# Fitting a minibinder to an HTH iclR-type domain

Target, an HTH iclR-type domain-containing protein (possibly a single domain of it): MQKRIKIKLLRIFDILKSNGPMHVRGIARFTSIHPATVSSIVSRLGHFFETENVELMPEIKVKVIRLKDPNVNIEDVERYIEVKKQIRNV

Starting design, a helical minibinder of 94 residues: NFSDKELFNLIFKPLYEAMNEEGLSKKQKLKVVDYILEGLGFNRLRKVAKAAKKAKTKEEAMKVIKEQPFYKELMKFMESDEFKELLEKVKKEN

Modelled complex:
């Protein structure tokens, strides 16, 4: 895993462990990561996250993200990526 | 007895009505909501819904909702100059 992505992932994990479920822009603000980058990381590593579109009022939904396992660590992600490399032909 | 969706709609009804009175588009409303959630926190919003979920009527649910810190802070924010400035900013940004 690239060092820059690893640092960003650690920040996302830390904020979600500390605050529980958060909407994308909340994560972006607390981590100082661009919202598009937060969304990209969560999508690429979707195995570790749950996402839900939560309707707060008519036609107004927010995308909320949480950790599937609140005890996840970087080693879990690195192991997952290694397994994906062995079977990846996407 | 209430779904999360029903409870969120009750919690945000004053904000939704205010944004509609200002004529905000869907995109503009989302910017306002995002700003508010950044400040107040989605987890605190969830606590309100959880506390009110046991209610049997809308009246009972609103009584519980009004006691919660998230709701009190939301109402206080909506009375503030910061909220008025947010609405004007969002309207100019389209």
């Amino acid at each position: 895993m690239q060092k820059r992505i690893k640092i960003k992932l650690l920040r996302i994990f830390d904020i979600l462990k500390s605050n529980g479920p958060m909407h994308v822009r909340g994560i972006a603000r607390f981590t100082s990561i661009h919202p598009a980058t937060v969304s990209s990381i969560v999508s690429r590593l979707g195995h570790f996250f749950e996402t839900e579109n939560v309707e707060l009022m008519p036609e107004i939904k927010v995308k909320v993200i949480r950790l599937k396992d609140p005890n996840v660590n970087i080693e879990d992600v690195e192991r997952y990526i290694e397994v994906k490399k062995q079977i990846r032909n996407v | 007895n209430f779904s999360d969706k029903e409870l969120f709609n009750l919690i945000f009804k004053p904000l939704y009505e205010a944004m509609n009175e200002e004529g905000l588009s869907k995109k503009q409303k989302l910017k306002v909501v995002d700003y508010i959630l950044e400040g107040l926190g989605f987890n605190r919003l969830r606590k309100v819904a959880k506390a009110a979920k046991k209610a049997k009527t809308k009246e009972e649910a609103m009584k519980v909702i009004k006691e919660q810190p998230f709701y009190k802070e939301l109402m206080k924010f909506m009375e503030s100059d910061e909220f008025k400035e947010l609405l004007e900013k969002v309207k100019k940004e389209n």

The site on the target includes a loop running from Gly20 to His23, a helix carrying Arg25, Arg29 and Phe30, and a pair of strands bearing Val54, Leu56, Met57, Val64 and Arg66. The binder's first helix lies along the strands, its second reaches His23 and the helical arginines, and its third sits by Pro21. All the structures and outcomes here are model predictions, with no experimental test behind them.

Each trial applies one or more mutations to the running best, which at first is the starting design.

## The charged edges

Trial 1 is E38N. Glu38, on the binder's second helix, lies against the target's Arg29 and forms a salt bridge with it. Once E38N is made, the predicted interaction is about the same as in the running best. Asn38 gives up the salt bridge but still touches Arg29, and it hydrogen-bonds to the backbone of the target's Gly26. One polar contact seems to pay for the other, and Glu38 stays.

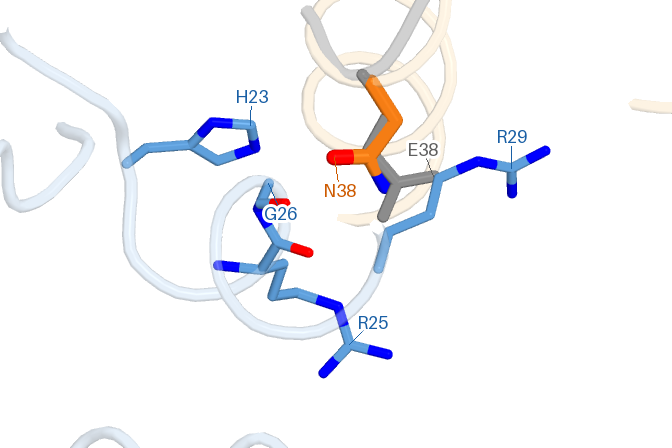
E38N beside the target's His23, Arg25, Gly26 and Arg29, with the old side chain in gray, the new one in orange and target residues in blue. In every panel, a dashed line is a polar contact in that particular model; the text goes by what most predictions agree on, which may be fewer bonds.

Trial 2 combines F8Y and R46E. The binder's Phe8 rests on the target's Val54 and Leu56, while Arg46, on the third helix, touches the target's Pro21. The variant's predicted engagement with the target intensifies, and both mutations are carried forward. Tyr8 keeps the same partners, and Glu46 forms a salt bridge with the target's Arg66. Putting an acid in place of an arginine near another arginine is the likelier source of the gain, though the trial cannot separate the two changes.

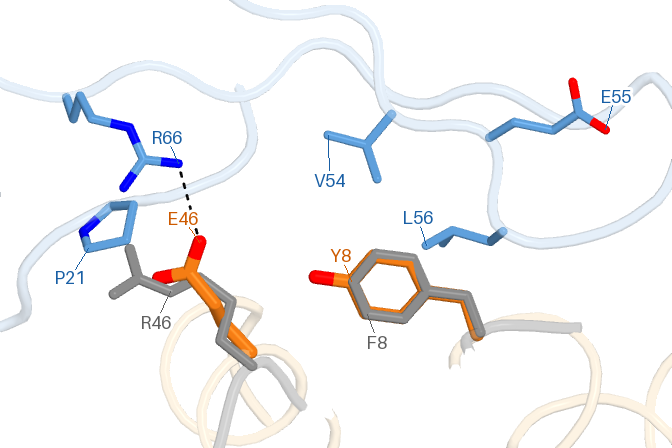
F8Y and R46E with the target's Pro21, Val54, Glu55, Leu56 and Arg66.

Trial 3 pairs K5V with E46L. The binder's Lys5 forms a salt bridge with the target's Glu55, as Glu46 does with Arg66. With these mutations, the binder's modelled hold on the target loosens, so both are dropped. Val5 still touches Glu55 and Leu46 settles against Pro21, but neither can pair with a charge. The lost salt bridges probably account for the decline, in unknown proportions.

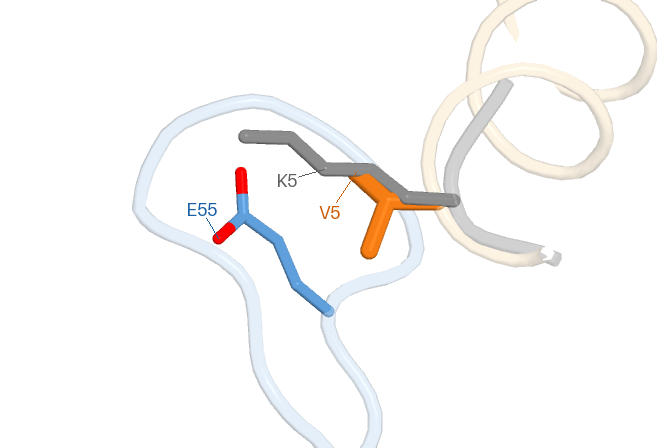
K5V next to the target's Glu55.

## The strands and the Pro21 loop

Trial 4 brings in K5R and Y16K on the first helix. Lys5 pairs with the target's Glu55, and Tyr16 covers the target's Met57 and Pro58. Once both are made, the predicted interaction is badly undermined, and the running best stands. Arg5 keeps the salt bridge, whereas Lys16 reaches Met57 but not Pro58. The binder's Val33 also leaves Met57, and its Asp34 loses a hydrogen bond to the backbone of the target's His23. A charge beside the nonpolar Met57 may be the trouble, but the arginine could contribute too.

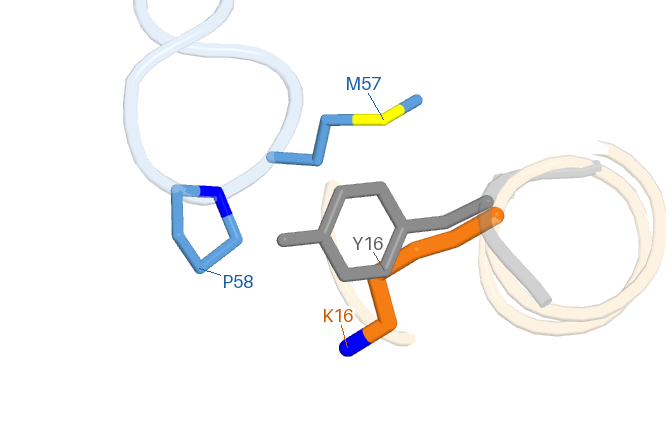
Y16K with the target's Met57 and Pro58.

Trial 5 replaces two phenylalanines, through F12I and F42M. The binder's Phe12 sits on the target's Leu56 and Met57, and Phe42 spans the target's Pro21, Val54 and Val64. This variant's engagement is predicted to fade sharply, and it is set aside. Ile12 keeps the old partners, but Met42 retains only Val64, and the binder's Met19 and Val33 come away from Met57. Both replacements are hydrophobic, which suggests that the size and flat shape of one or both rings matter.

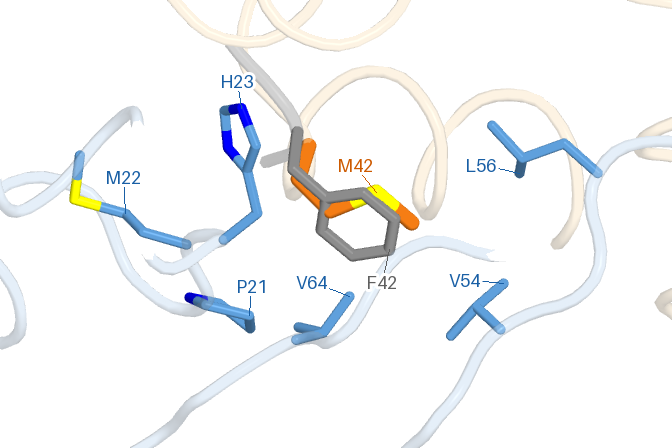
F42M among the target's Pro21, Met22, His23, Val54, Leu56 and Val64.

Trial 6 changes the same positions with F12Y and F42I, again starting from Phe12 on Leu56 and Met57, and Phe42 on Pro21, Val54 and Val64. The computed hold loosens greatly, so the phenylalanines remain. Tyr12 touches what Phe12 did. Ile42 keeps Pro21 and Val64 but trades Val54 for the target's Met22, and the binder's Leu45 loses contact with Leu56. A short, branched side chain may be unable to bridge the loop and the strands, or the hydroxyl of Tyr12 may sit poorly in a nonpolar patch.

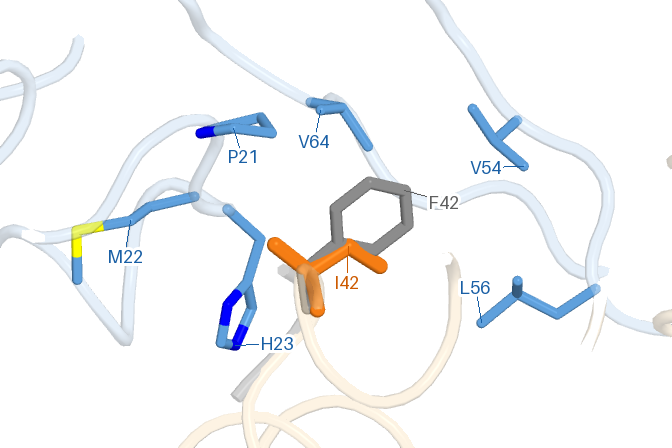
F42I with the target's Pro21, Met22, His23, Val54, Leu56 and Val64.

Trial 7 is N43A. The binder's Asn43 touches the target's Asn19 and hydrogen-bonds to its backbone. Once N43A is made, the predicted interaction is strengthened, and this design becomes the running best. Ala43 lies against the target's Pro21, and their backbones form a hydrogen bond. The small methyl group presumably lets the third helix nestle against the loop, which appears to be worth more than the bond to Asn19.

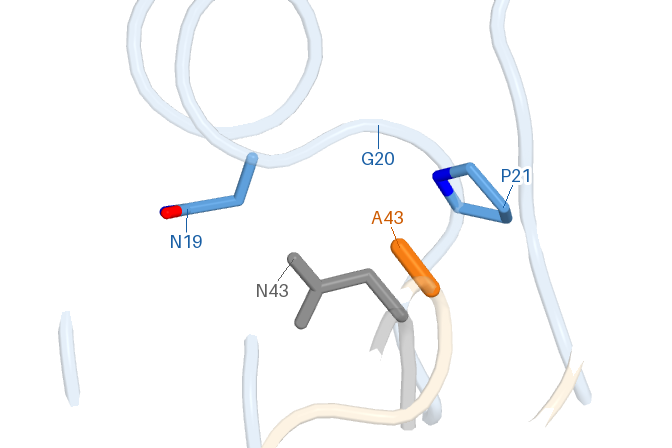
N43A beside the target's Asn19, Gly20 and Pro21.

Trial 8 joins F12I to F42Y. Phe12 is still on the target's Leu56 and Met57, and Phe42 on Pro21, Val54 and Val64. The variant's engagement likely fades, and neither mutation is kept. Ile12 holds both partners, while Tyr42 keeps Pro21 and Val64 but misses Val54. The binder's Lys29 gains a salt bridge with the target's Glu59, and its Val33 slips off Met57. A ring at 42 is not enough to protect this pair, perhaps because the hydroxyl is unwelcome or because isoleucine fills less space at 12.

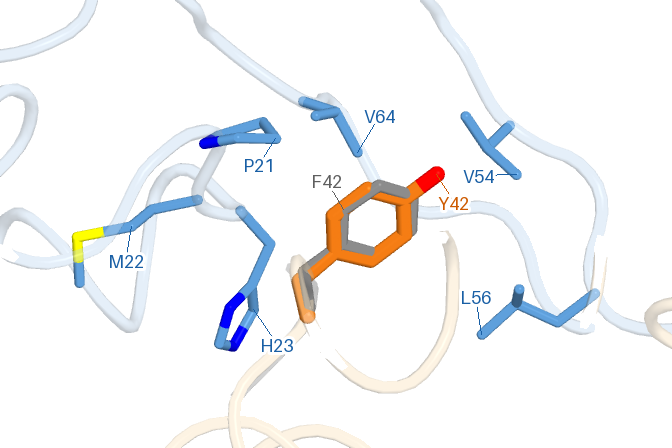
F42Y among the target's Pro21, Met22, His23, Val54, Leu56 and Val64.

Trial 9 makes Y8M and A43Y. The binder's Tyr8 lies across the target's Val54 and Leu56, and Ala43 is tucked against Pro21. With these changes the predicted hold is far looser, and the running best is retained. Met8 touches only Leu56, and Tyr43 moves to Asn19, giving up the packing and backbone bond with Pro21. The backbone hydrogen bond between the binder's Asn9 and Leu56 also disappears. Bulk at 43 may push the helix off the loop, though losing the ring at 8 could cost as much.

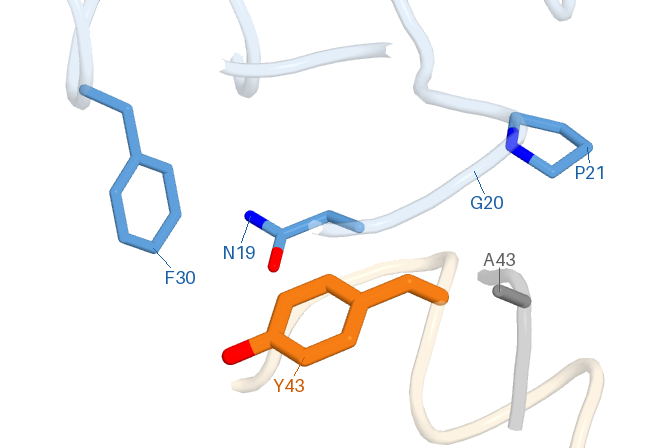
A43Y with the target's Asn19, Gly20, Pro21 and Phe30.

Trial 10 couples L30F with F42I. The binder's Leu30 only grazes the target's Ile60, Lys61 and Val62, while Phe42 occupies its patch on Pro21, Val54 and Val64. Once the pair is introduced, the modelled interaction is undermined, so it is not adopted. Phe30 makes no firmer contact than the leucine. Ile42 keeps Pro21 and Val64 but again loses Val54, now leaning toward Met22 and His23, and Ala43 loses its backbone bond to Pro21. That points to a poorer fit at 42, without clearing Phe30.

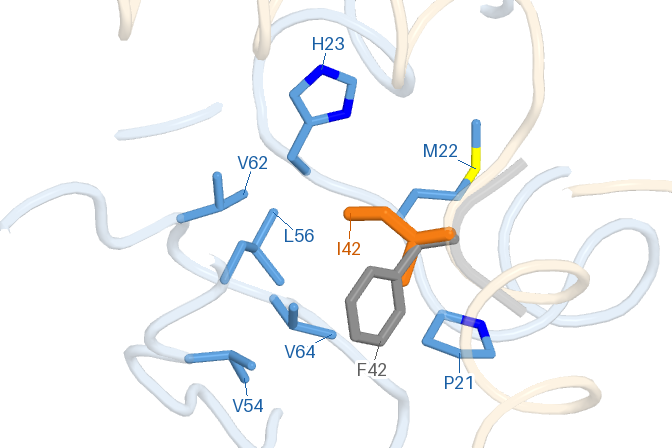
F42I with the target's Pro21, Met22, His23, Val54, Leu56, Val62 and Val64.

## The strand edge and the binder's far end

Trial 11 is N9H. The binder's Asn9 meets the target through a backbone-to-backbone hydrogen bond with Leu56. The N9H variant's engagement likely remains steady, and Asn9 is kept. His9 lacks that bond, but it hydrogen-bonds to the target's Glu55 and touches Met57 and Pro58. The exchange appears to be roughly even.

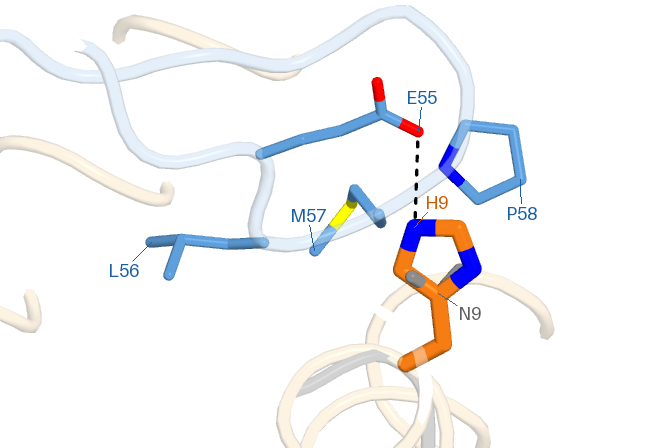
N9H alongside the target's Glu55, Leu56, Met57 and Pro58.

Trial 12 is E93V, in the binder's sixth helix, where Glu93 has no lasting contact with the target. With E93V, the computed hold is essentially unchanged, as is the running best. Val93 makes no stable contact either, so the position probably has little bearing on the interface.

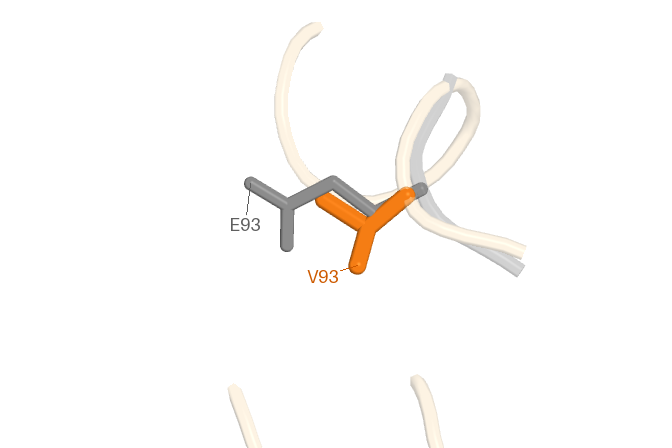
E93V, with no target residue near enough to be drawn.

## Around His23 and the helical arginines

Trial 13 is L37A. Leu37, on the binder's second helix, packs against the target's His23 and Val62. Once L37A is made, the predicted interaction is severely undermined, and the leucine stays. Ala37 still borders both residues, but with much less side chain. The binder's Phe42 shifts from Val54 toward Val62, and the hydrogen bonds from Asn9 to Leu56 and from Asp34 to the His23 backbone are lost. Leucine seems to fill a space on which the surrounding contacts depend.

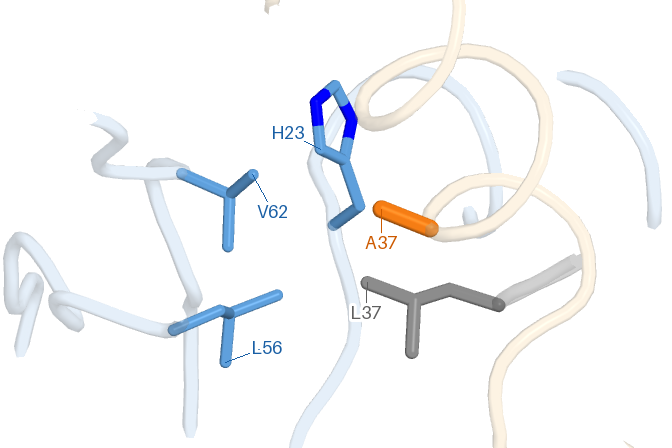
L37A with the target's His23, Leu56 and Val62.

Trial 14 is E38D, which shortens the binder acid paired with the target's Arg29. The variant's engagement likely intensifies, and Asp38 joins the running best. It keeps the salt bridge and also touches the target's Phe30. The binder's Asp34, already paired with Arg25, now bridges to Arg29 as well and exchanges its bond to the His23 backbone for another hydrogen bond to that residue. Asn9 loses its bond to Leu56, and Leu37 its contact with Val62. The shorter acid probably draws Arg29 within reach of both aspartates, a charged network that the neutral Asn38 could not provide.

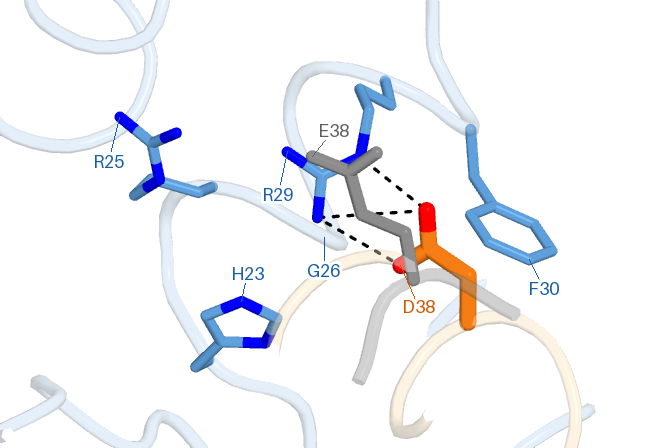
E38D with the target's His23, Arg25, Gly26, Arg29 and Phe30.

## The first helix along Glu55 to Pro58

Trial 15 combines K5R and Y16S. Lys5 has its salt bridge with the target's Glu55, and Tyr16 lies on Met57 and Pro58. With both mutations, the predicted hold is about the same, and neither is carried forward. Arg5 touches Glu55 without a salt bridge, Ser16 touches only Met57, and Asn9 regains its backbone bond to Leu56. So neither that salt bridge nor the ring at 16 seems essential here. This casts suspicion on the lysine at 16 in trial 4, although the running best has changed since then.

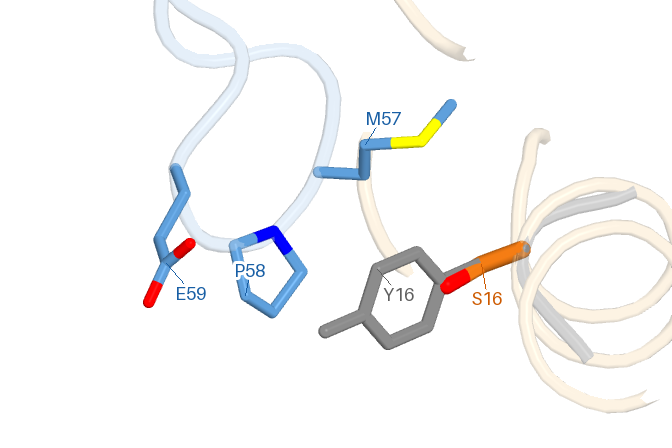
Y16S near the target's Met57, Pro58 and Glu59.

Trial 16 is N9S. In the current running best, Asn9 only brushes the target's stretch from Glu55 to Pro58. Once N9S is made, the modelled interaction is preserved, with no gain to justify a switch. Ser9 just skims Leu56. Together with the histidine result, this suggests a tolerant position.

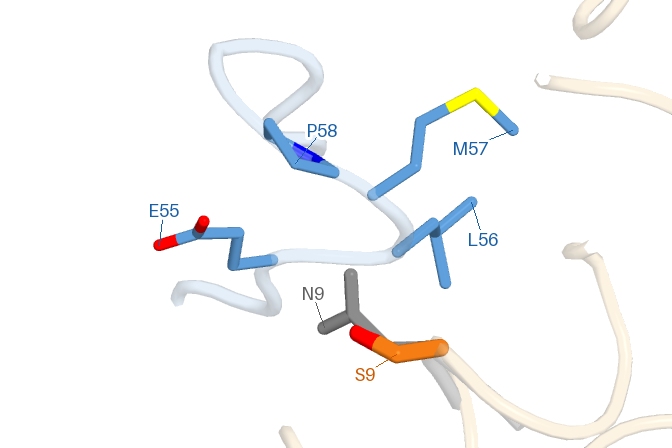
N9S beside the target's Glu55, Leu56, Met57 and Pro58.

## Facing Arg25

Trial 17 is L30Y. The binder's Leu30 now rests against the target's Arg25. The L30Y variant's engagement is predicted to fade steeply, and Leu30 is retained. Tyr30 instead touches the target's Arg88, outside the site described so far, and hydrogen-bonds to its backbone. This suggests an altered pose, perhaps because the ring does not fit where the leucine sat. It also means Phe30 may share the blame in trial 10.

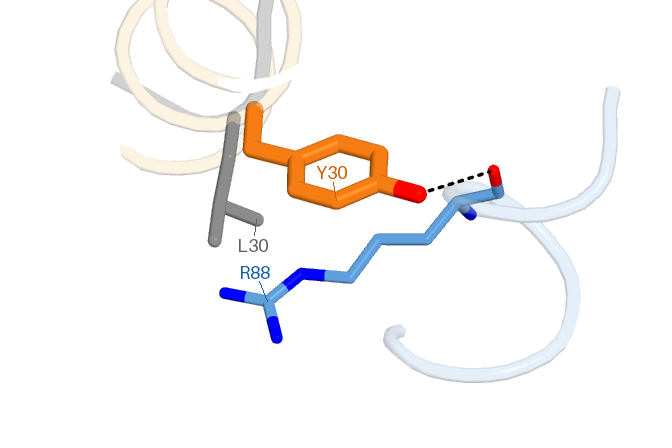
L30Y with the target's Arg88, the old binder being superimposed on the new pose.

Trial 18 is D34Q. The binder's Asp34 forms salt bridges with the target's Arg25 and Arg29 and a hydrogen bond with His23. With D34Q, the computed hold loosens, so the aspartate stays. Gln34 merely lies against Arg25. Asp38 takes over the hydrogen bond to His23 but leaves Phe30, while Leu37 regains Val62 and Phe42 touches Val54. These adjustments apparently cannot replace a negative charge set between the arginines.

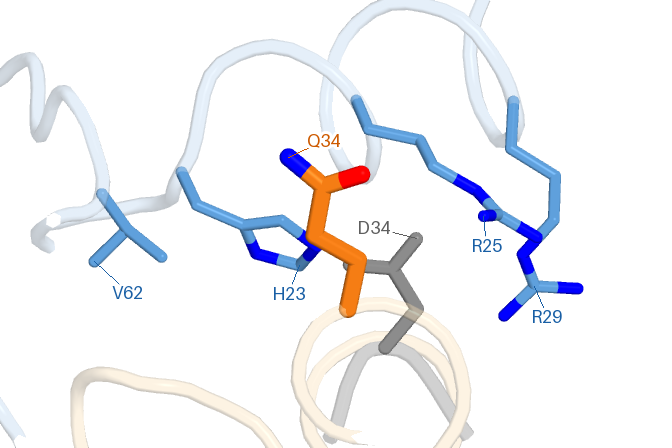
D34Q with the target's His23, Arg25, Arg29 and Val62.

## What the target asks of a binder

The best design overall comes from trial 14 and carries F8Y, E38D, N43A and R46E. It is predicted to bind far better than the starting design, and its interface is modelled with confidence.

Final design: NFSDKELYNLIFKPLYEAMNEEGLSKKQKLKVVDYILDGLGFARLEKVAKAAKKAKTKEEAMKVIKEQPFYKELMKFMESDEFKELLEKVKKEN

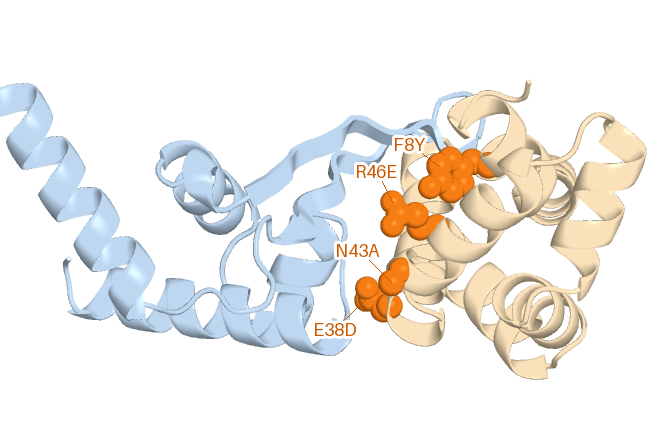
The final complex, with the target in pale blue, the binder in pale orange and the side chains that differ from the start as orange spheres.

The predictions favor acids opposite the target's arginines. Aspartates at binder positions 34 and 38 serve Arg25 and Arg29, and each has support from a single mutation. Glutamate at 46 pairs with Arg66, although it was only ever changed together with another residue.

Between these charges, the predictions favor well-fitted nonpolar side chains: leucine at 37 against the target's His23, and a small alanine at 43 against Pro21. They also favor keeping the binder's Tyr8 on Val54 and Leu56, Phe12 on Leu56 and Met57, and Phe42 on Pro21 and Val64. Every variant that replaces one of those rings is predicted to bind less well, though none isolates a single ring.

Binder positions 9 and 93 look permissive, and arginine at 5 with serine at 16 is tolerated. The changes the predictions most clearly discourage are shrinking Leu37, neutralizing Asp34 and placing tyrosine at 30. On the less certain evidence of paired mutations, lysine at 16 and a bulky residue at 43 are also best avoided.